Substitutions in an antibody Fv against fluoroacetyl-CoA thioesterase

The target was a bacterial fluoroacetyl-CoA thioesterase: MELKAGMTAKAELLVDKTCTADVWGSGNLEVLSTPRLIALMEQAATEVLKGRLEEGMTSVGTSIKMSHTAATPIGLTVWAEAKLLSFSGRTFEFYIKAFDEAGSIGEAEHTRAAVKIERFMEKVLAKRK

The starting Fv, numbered sequentially along each chain, was: VH: QVQLQESGPGLVKPSETLSLTCTVSGFSVSGAEWHWVRQAPGKGLEWLGVIEKAGKFSYNTPFTSRLTISVDTSKNQFSLKLSSVTAADTAVYYCARLDFAEFDHWGQGTLVTVSS VL: EIVLTQSPDFQSVTPKEKVTITCRASQSVSKILHWYQQKPDQSPKLLIKHASKLESGIPSRFSGSGSGTDFTLTINSLEAEDAATYYCQQDKFGLVTFGQGTKLEIK

Structure prediction before any mutation:
């Protein structure tokens, strides 16, 4: 299936204790942590690309600029929707919106790069030496 | 091929409730975000509120006490009720579809005049 | 609330001229700013989405640029049918606002 600008995908999360700021160390409250929301946002972007990269390739996040504007308590569902705004060569630009059951909770600009899995991991693991 | 059409009374008395319906064809009302936008004569566009895909309603702050948006999936329609209207509510009312962040389809608009 | 301020409010223009309209946001909206054309007695029509992406079916004389807080709509070689009111729009945090509009008239 061929990639096109404007494609969207979604990722969801039920907030539980494993997701909260006090557990993640990003705050003291039992609310969805900003780092966990960022992970959900990236997940939505990867869903746009899923099955649409050449065999043996994946994407890695290279940047994200985000705002987390409302707190979500344990027990509510959060979702992120990502839209592929453009791509050139191996670089993909996304805009991502996030919501809980009461409304908007954040947004992000996010960039990912396509990489060859074997070559990329070889270079990464070479750092062990 | 997506079309939106507003319908409802063109004249409403002060203090009564303005009620409009947007009929959607060529697309399922449950598949997108649907908004109401109005424009007073000679003025700019003013956002009123939305029904989101998950069924949640959100309203522009000045309207939170007076505005109700509803959906009827069996008729593929969504509706607006604005209570306690005054002459300041005289406007052309548009329904519109939001595609992620931009309004890609608009109804033709219907003028509602608030007058005795 | 994010306020969008357009400039100018009104401009009288001659066909074939290059016209520039600006939209300033009170806070950053990234590239998520859109432009609409509205002719008298008509609904708004989407021209440009995401600051610079031309909507399908819109003439190439229209272009957009900008990011963050400062955005520009440009009409290269204006045509008579471009006489209309132009609006910018954003939806950050689920709250939609429009600019106040820029009216273009033909001399």
């Amino acid at each position: 299936m061929e990639l096109k600008a404007g494609m969207t995908a979604k990722a969801e999360l039920l907030v539980d204790k494993t997701c909260t700021a006090d557990v993640w160390g990003s705050g003291n409250l039992e609310v969805l942590s900003t780092p966990r929301l960022i992970a959900l946002m990236e997940q939505a972007a990867t869903e746009v690309l899923k099955g649409r990269l050449e065999e043996g390739m994946t994407s890695v996040g290279t940047s994200i600029k985000m705002s987390h504007t409302a707190a979500t308590p344990i027990g509510l569902t959060v979702w992120a929707e990502a839209k592929l705004l453009s791509f050139s060569g191996r670089t993909f630009e996304f805009y991502i919106k996030a919501f809980d059951e009461a409304g908007s909770i954040g947004e992000a600009e996010h960039t990912r790069a396509a990489v060859k899995i074997e070559r990329f991991m070889e270079k990464v693991l070479a750092k062990r030496k | 091929q997506v079309q939106l059409q507003e319908s409802g009374p063109g004249l409403v008395k002060p203090s009564e409730t303005l009620s409009l319906t947007c009929t959607v064809s060529g697309f399922s009302v449950s598949g997108a975000e649907w908004h109401w936008v109005r424009q007073a004569p000679g003025k700019g566009l003013e956002w009123l509120g939305v029904i989101e895909k998950a069924g949640k309603f959100s309203y522009n702050t000045p309207f939170t006490s007076r505005l109700t948006i509803s959906v009827d999936t069996s008729k593929n329609q969504f509706s607006l009720k604005l209570s306690s209207v005054t002459a300041a509510d005289t406007a052309v009312y548009y329904c519109a579809r939001l595609d992620f962040a931009e309004f890609d389809h608009w109804g033709q608009g219907t003028l509602v005049t608030v007058s005795s | 609330e994010i306020v969008l301020t357009q400039s100018p409010d009104f401009q009288s223009v001659t066909p074939k001229e290059k016209v520039t309209i600006t939209c300033r946001a009170s806070q950053s909206v990234s590239k998520i700013l859109h432009w609409y054309q509205q002719k008298p007695d008509q609904s708004p029509k989407l021209l440009i989405k995401h600051a610079s992406k031309l909507e399908s079916g819109i003439p190439s004389r229209f272009s957009g640029s900008g990011s963050g807080t400062d955005f520009t709509l440009t009409i290269n070689s204006l045509e008579a049918e471009d006489a209309a009111t132009y609006y910018c729009q954003q939806d950050k945090f689920g709250l939609v606002t429009f600019g106040q509009g820029t009216k273009l008239e033909i001399k």

All structures and outcomes here were predicted by a computational model, and none was tested experimentally.

The first candidate combined heavy F100L, light S30E and light F93W, and predicted affinity fell. In the starting design, heavy F100 in CDR-H3 lay against target E81, K83, Y95 and K97, light S30 in CDR-L1 hydrogen-bonded to target E109, and light F93 in CDR-L3 rested on target S67 and T69. The variant could not be placed reliably. A glutamate near target E109 may have been repelled, but the effects could not be separated.

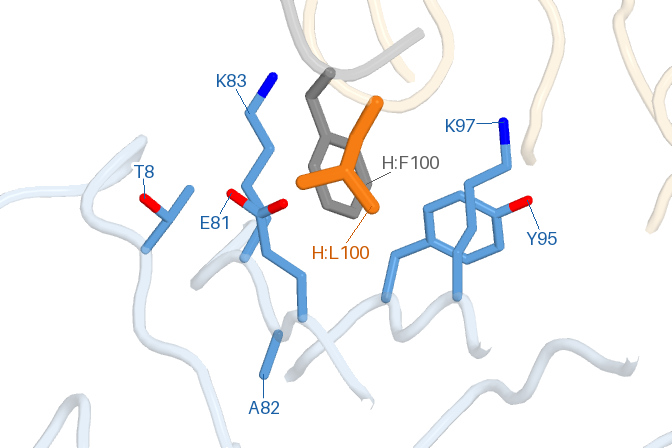
Heavy F100L near target E81, K83, Y95 and K97, with the old side chain gray, the new one orange and target residues blue. Dashes in these pictures mark polar contacts in a single prediction; the discussion ignores those that don't recur across predictions.

Heavy D99W, in CDR-H3, was predicted to diminish binding. The aspartate had only grazed target K83, and the variant's position was uncertain. Tryptophan may have been too bulky, or the negative charge near that lysine may have mattered.

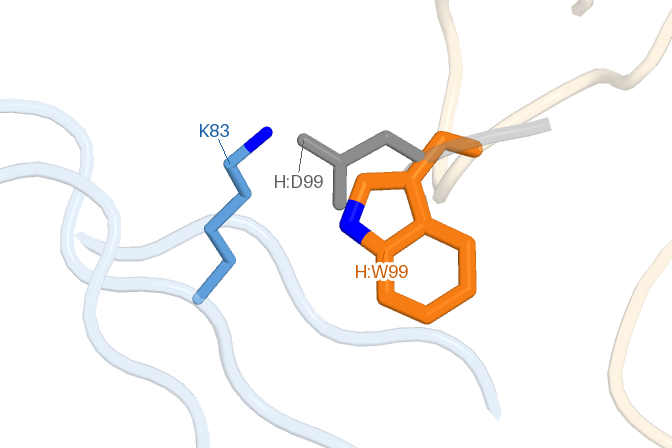
Heavy D99W beside target K83.

With heavy F100P, light F93P and light G94Y, the Fv was less likely to bind, by the model. Both phenylalanine rings were removed, and a large side chain replaced a glycine that had brushed target S104. No dependable pose emerged. Proline restricts the backbone and glycine frees it, so altered loop shapes were one possible cause.

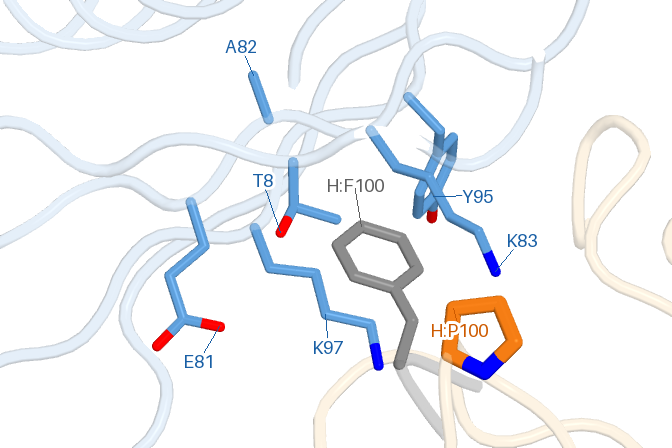
Heavy F100P, laid onto the earlier pose, near target E81, K83, Y95 and K97.

Heavy K56S, heavy F100D and light I32F together reduced predicted binding. Heavy K56 in CDR-H2 had hydrogen-bonded to the backbone of target A102, and light I32 in CDR-L1 had leaned on target Y95. The new contacts could not be trusted, though an aspartate near target E81 seemed a poor replacement for an aromatic ring. The starting design remained the running best.

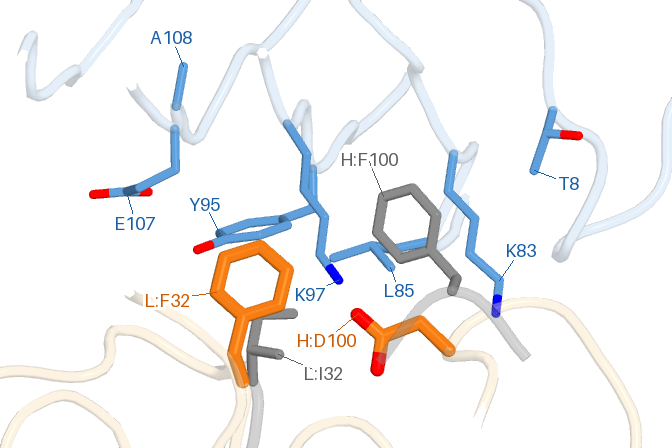
Heavy F100D and light I32F, laid onto the earlier pose, near target K83, L85, Y95 and K97.

Light D91Y, in CDR-L3, raised predicted affinity and became the running best. The aspartate had formed a salt bridge with target K97, whereas the tyrosine lay against that lysine. Heavy E33 in CDR-H1 took over the salt bridge, and light H50 gained a hydrogen bond to target K83. Lysine has a hydrocarbon stem and a charged tip, so offering it both a ring and an acid probably suited it better than an acid alone.

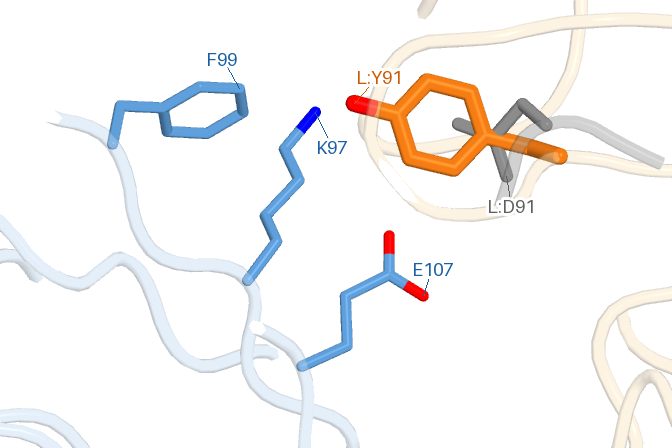
Light D91Y among target K97, F99 and E107.

Predicted binding improved with heavy A101V, which was carried forward. This CDR-H3 alanine had made no consistent contact, while valine just reached target Y95. So faint a touch explained little, although the branched side chain may have filled a gap or steadied the loop.

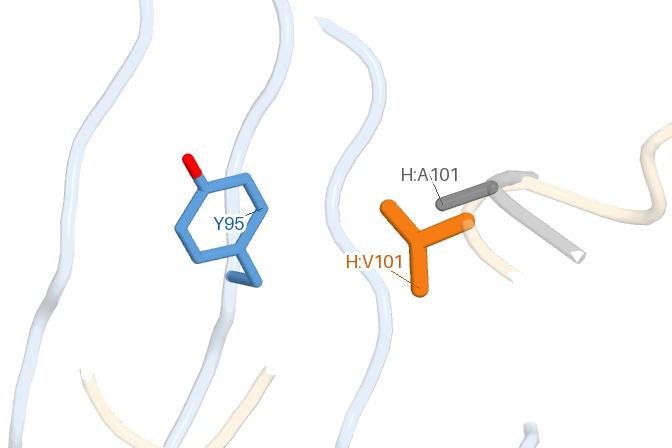
Heavy A101V beside target Y95.

The next candidate carried heavy A54P, light I32Y and light F93Y, and predicted affinity fell sharply. The proline lost alanine's glancing contacts around target G103. Light Y32 kept target L85 and Y95 and added E109, while light Y93 gained a hydrogen bond to target S67. Elsewhere, despite some new contacts, the salt bridges from heavy K53 to target E81 and from heavy E102 to target K83 disappeared. Those losses may have outweighed the gains, but no single substitution could be blamed.

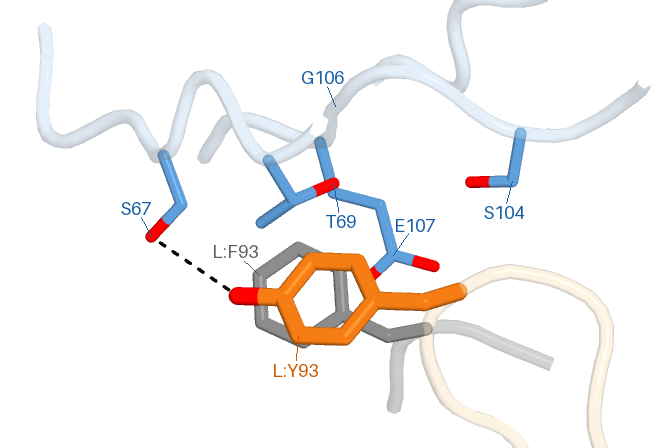
Light F93Y near target S67, T69, G106 and E107.

Light F93H alone made the Fv far less likely to bind, by the model. The phenylalanine had covered target S67, T69, G106 and E107, with a backbone hydrogen bond to E107. The model could not settle on a placement for the variant, suggesting that a smaller, more polar ring served this surface poorly.

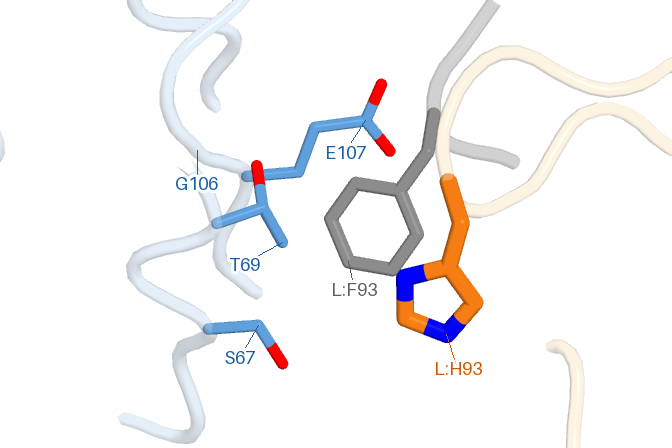
Light F93H, laid onto the earlier pose, near target S67, T69, G106 and E107.

Light H50A, light K53T and light K92S were predicted to boost binding greatly, and all three entered the running best. In CDR-L2, light A50 gave up histidine's contact with target K83 but stayed against L85, and light T53 only skimmed target A5 and L85, where lysine had bonded to the A5 backbone. In CDR-L3, light S92 lost lysine's faint contacts with target Y95 and E107. Heavy K53 and A54 settled against target F99 and G103, respectively, while light F93 left target T69. Since the substituted residues themselves lost contacts, the benefit may have come from less crowding or less positive charge near the target's lysines.

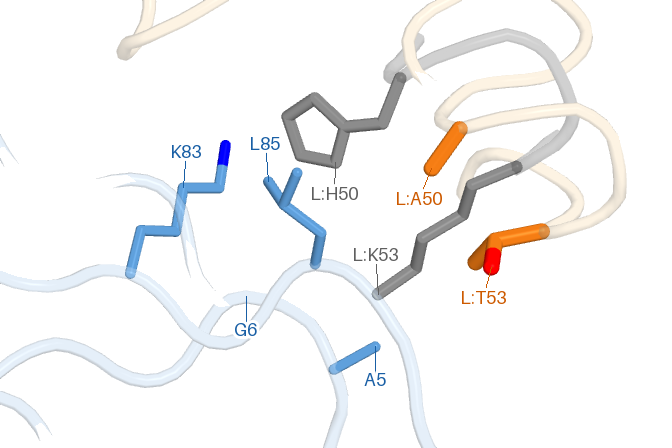
Light H50A and light K53T near target A5, G6, K83 and L85.

Light I32D greatly reduced predicted binding. Isoleucine had nestled against target L85, Y95 and E109. With aspartate, the Fv adopted a different pose, in which the new residue formed a salt bridge with target K10 and touched W79. The original site, largely hydrophobic and bordered by a glutamate, probably could not accommodate a negative charge.

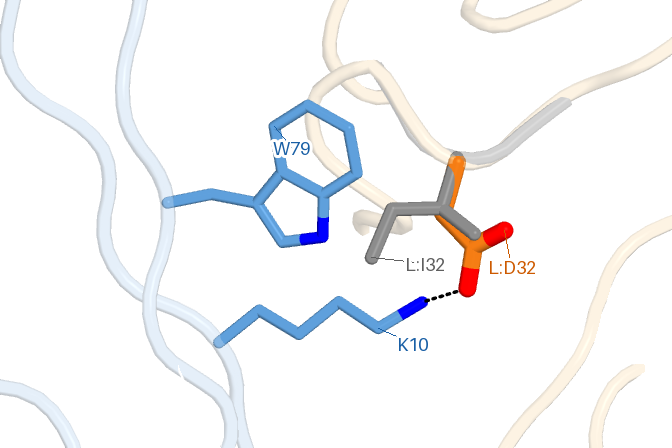
Light I32D near target K10 and W79, with the old binder laid onto the new pose.

With heavy L98V, in CDR-H3, predicted affinity fell. Leucine had made marginal contact with target K97, and valine made none that persisted. Heavy E52 gained a hydrogen bond to target S104, but light Y91 lost its hold on target E107 and light F93 left target E109. The leucine may therefore have helped indirectly, by supporting neighbouring loops.

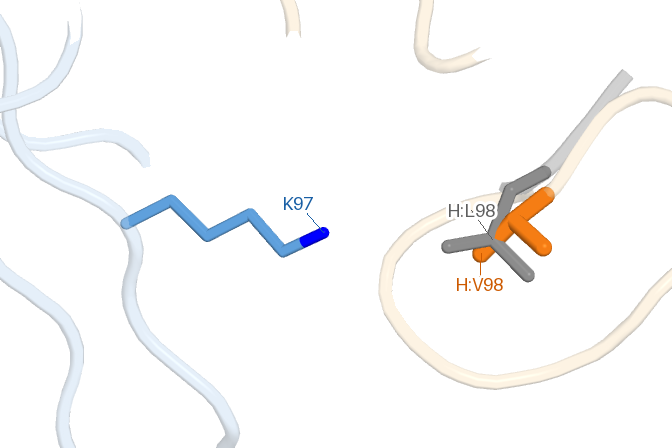
Heavy L98V beside target K97.

Light I32Y, now on its own, was predicted to diminish binding. Tyrosine retained the contacts with target L85, Y95 and E109 and added a hydrogen bond to the backbone of target F94. However, light S30 lost its hydrogen bond to target E109. The larger ring may have made room for itself at its neighbour's expense.

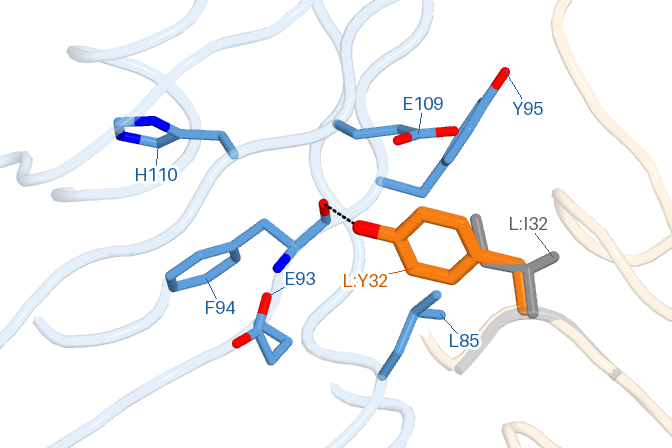
Light I32Y among target L85, F94, Y95 and E109.

A candidate with heavy E33D, heavy A54I and light F93L showed a steep fall in predicted affinity. The shorter heavy D33 no longer formed a salt bridge with target K97, while heavy I54 added contact with target F99. Light F93 had spanned target K65 to S67 and E107 to E109, but leucine covered a smaller patch at target T69, G106 and E107. Heavy D99 also lost its bonds to target K83. Weaker charge pairing and lost aromatic coverage were both plausible causes.

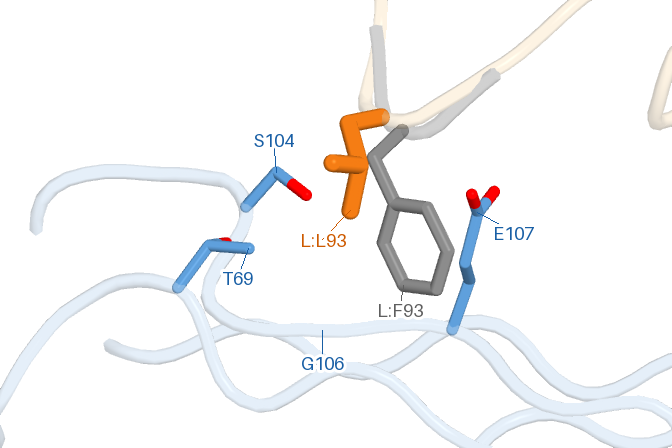
Light F93L near target T69, G106 and E107, with the old binder laid onto the new pose.

Heavy K53D, heavy F100L and light S30N left the Fv much less likely to bind, by the model. Reversing the charge of heavy K53 removed its salt bridge with target E81 and its contact with F99. Heavy L100 kept the backbone hydrogen bond to target K97 but no longer reached T8 or A82, and light N30 lost serine's hydrogen bond to target E109. Any of these losses could have contributed.

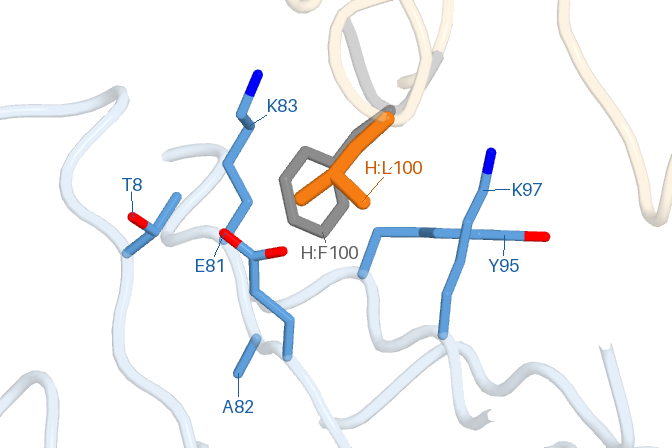
Heavy F100L among target T8, E81, A82, K83 and K97.

Heavy A54D, in CDR-H2, reduced predicted binding. Aspartate kept alanine's contact with target G103 and added a hydrogen bond to the backbone of target S104, so the contacts did not explain the result. Stripping water from the charged group may have cost more than the bond returned.

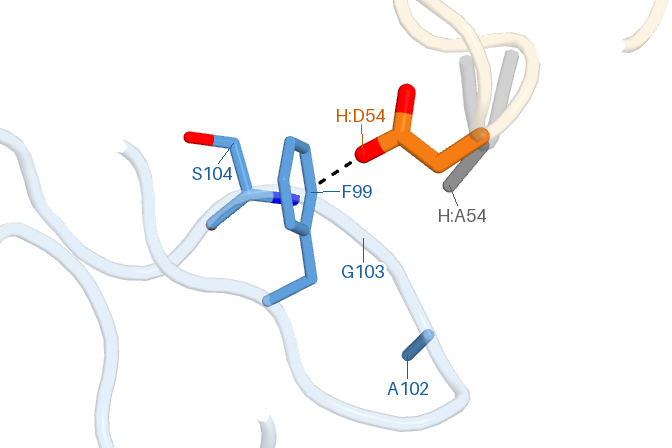
Heavy A54D near target F99, A102, G103 and S104.

The best design overall carried heavy A101V with light H50A, K53T, D91Y and K92S. Its interface was modelled with confidence, and its predicted binding was greatly improved over the start.

Its sequence was: VH: QVQLQESGPGLVKPSETLSLTCTVSGFSVSGAEWHWVRQAPGKGLEWLGVIEKAGKFSYNTPFTSRLTISVDTSKNQFSLKLSSVTAADTAVYYCARLDFVEFDHWGQGTLVTVSS VL: EIVLTQSPDFQSVTPKEKVTITCRASQSVSKILHWYQQKPDQSPKLLIKAASTLESGIPSRFSGSGSGTDFTLTINSLEAEDAATYYCQQYSFGLVTFGQGTKLEIK

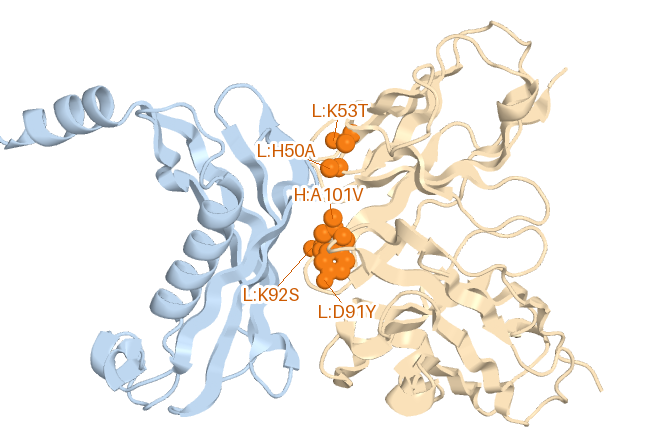
The whole final complex, with the target pale blue, the binder pale orange and side chains that differ from the start as orange spheres.

Taken together, the predictions favored aromatic side chains laid across the target's strands: heavy F100 over target E81 to K83 and K97, light Y91 against target Y95, K97 and E107, and light F93 across target K65 to S67 and E107 to E109. Around target L85 and Y95, they favored modest nonpolar residues at light I32 and heavy V101, with light A50 supported only as part of a group. Complementary polar partners completed the interface: heavy E33 for target K97, heavy D99 and E102 for target K83, heavy K53 for target E81, and light S30 for target E109.

The predictions disfavored aspartate at light 32 or heavy 54, tyrosine at light 32, histidine at light 93, tryptophan at heavy 99 and valine at heavy 98, along with every combination that replaced heavy F100. An extra hydrogen bond was not enough to raise predicted affinity, and the better designs kept the key rings in place and target K83 and K97 paired with acids.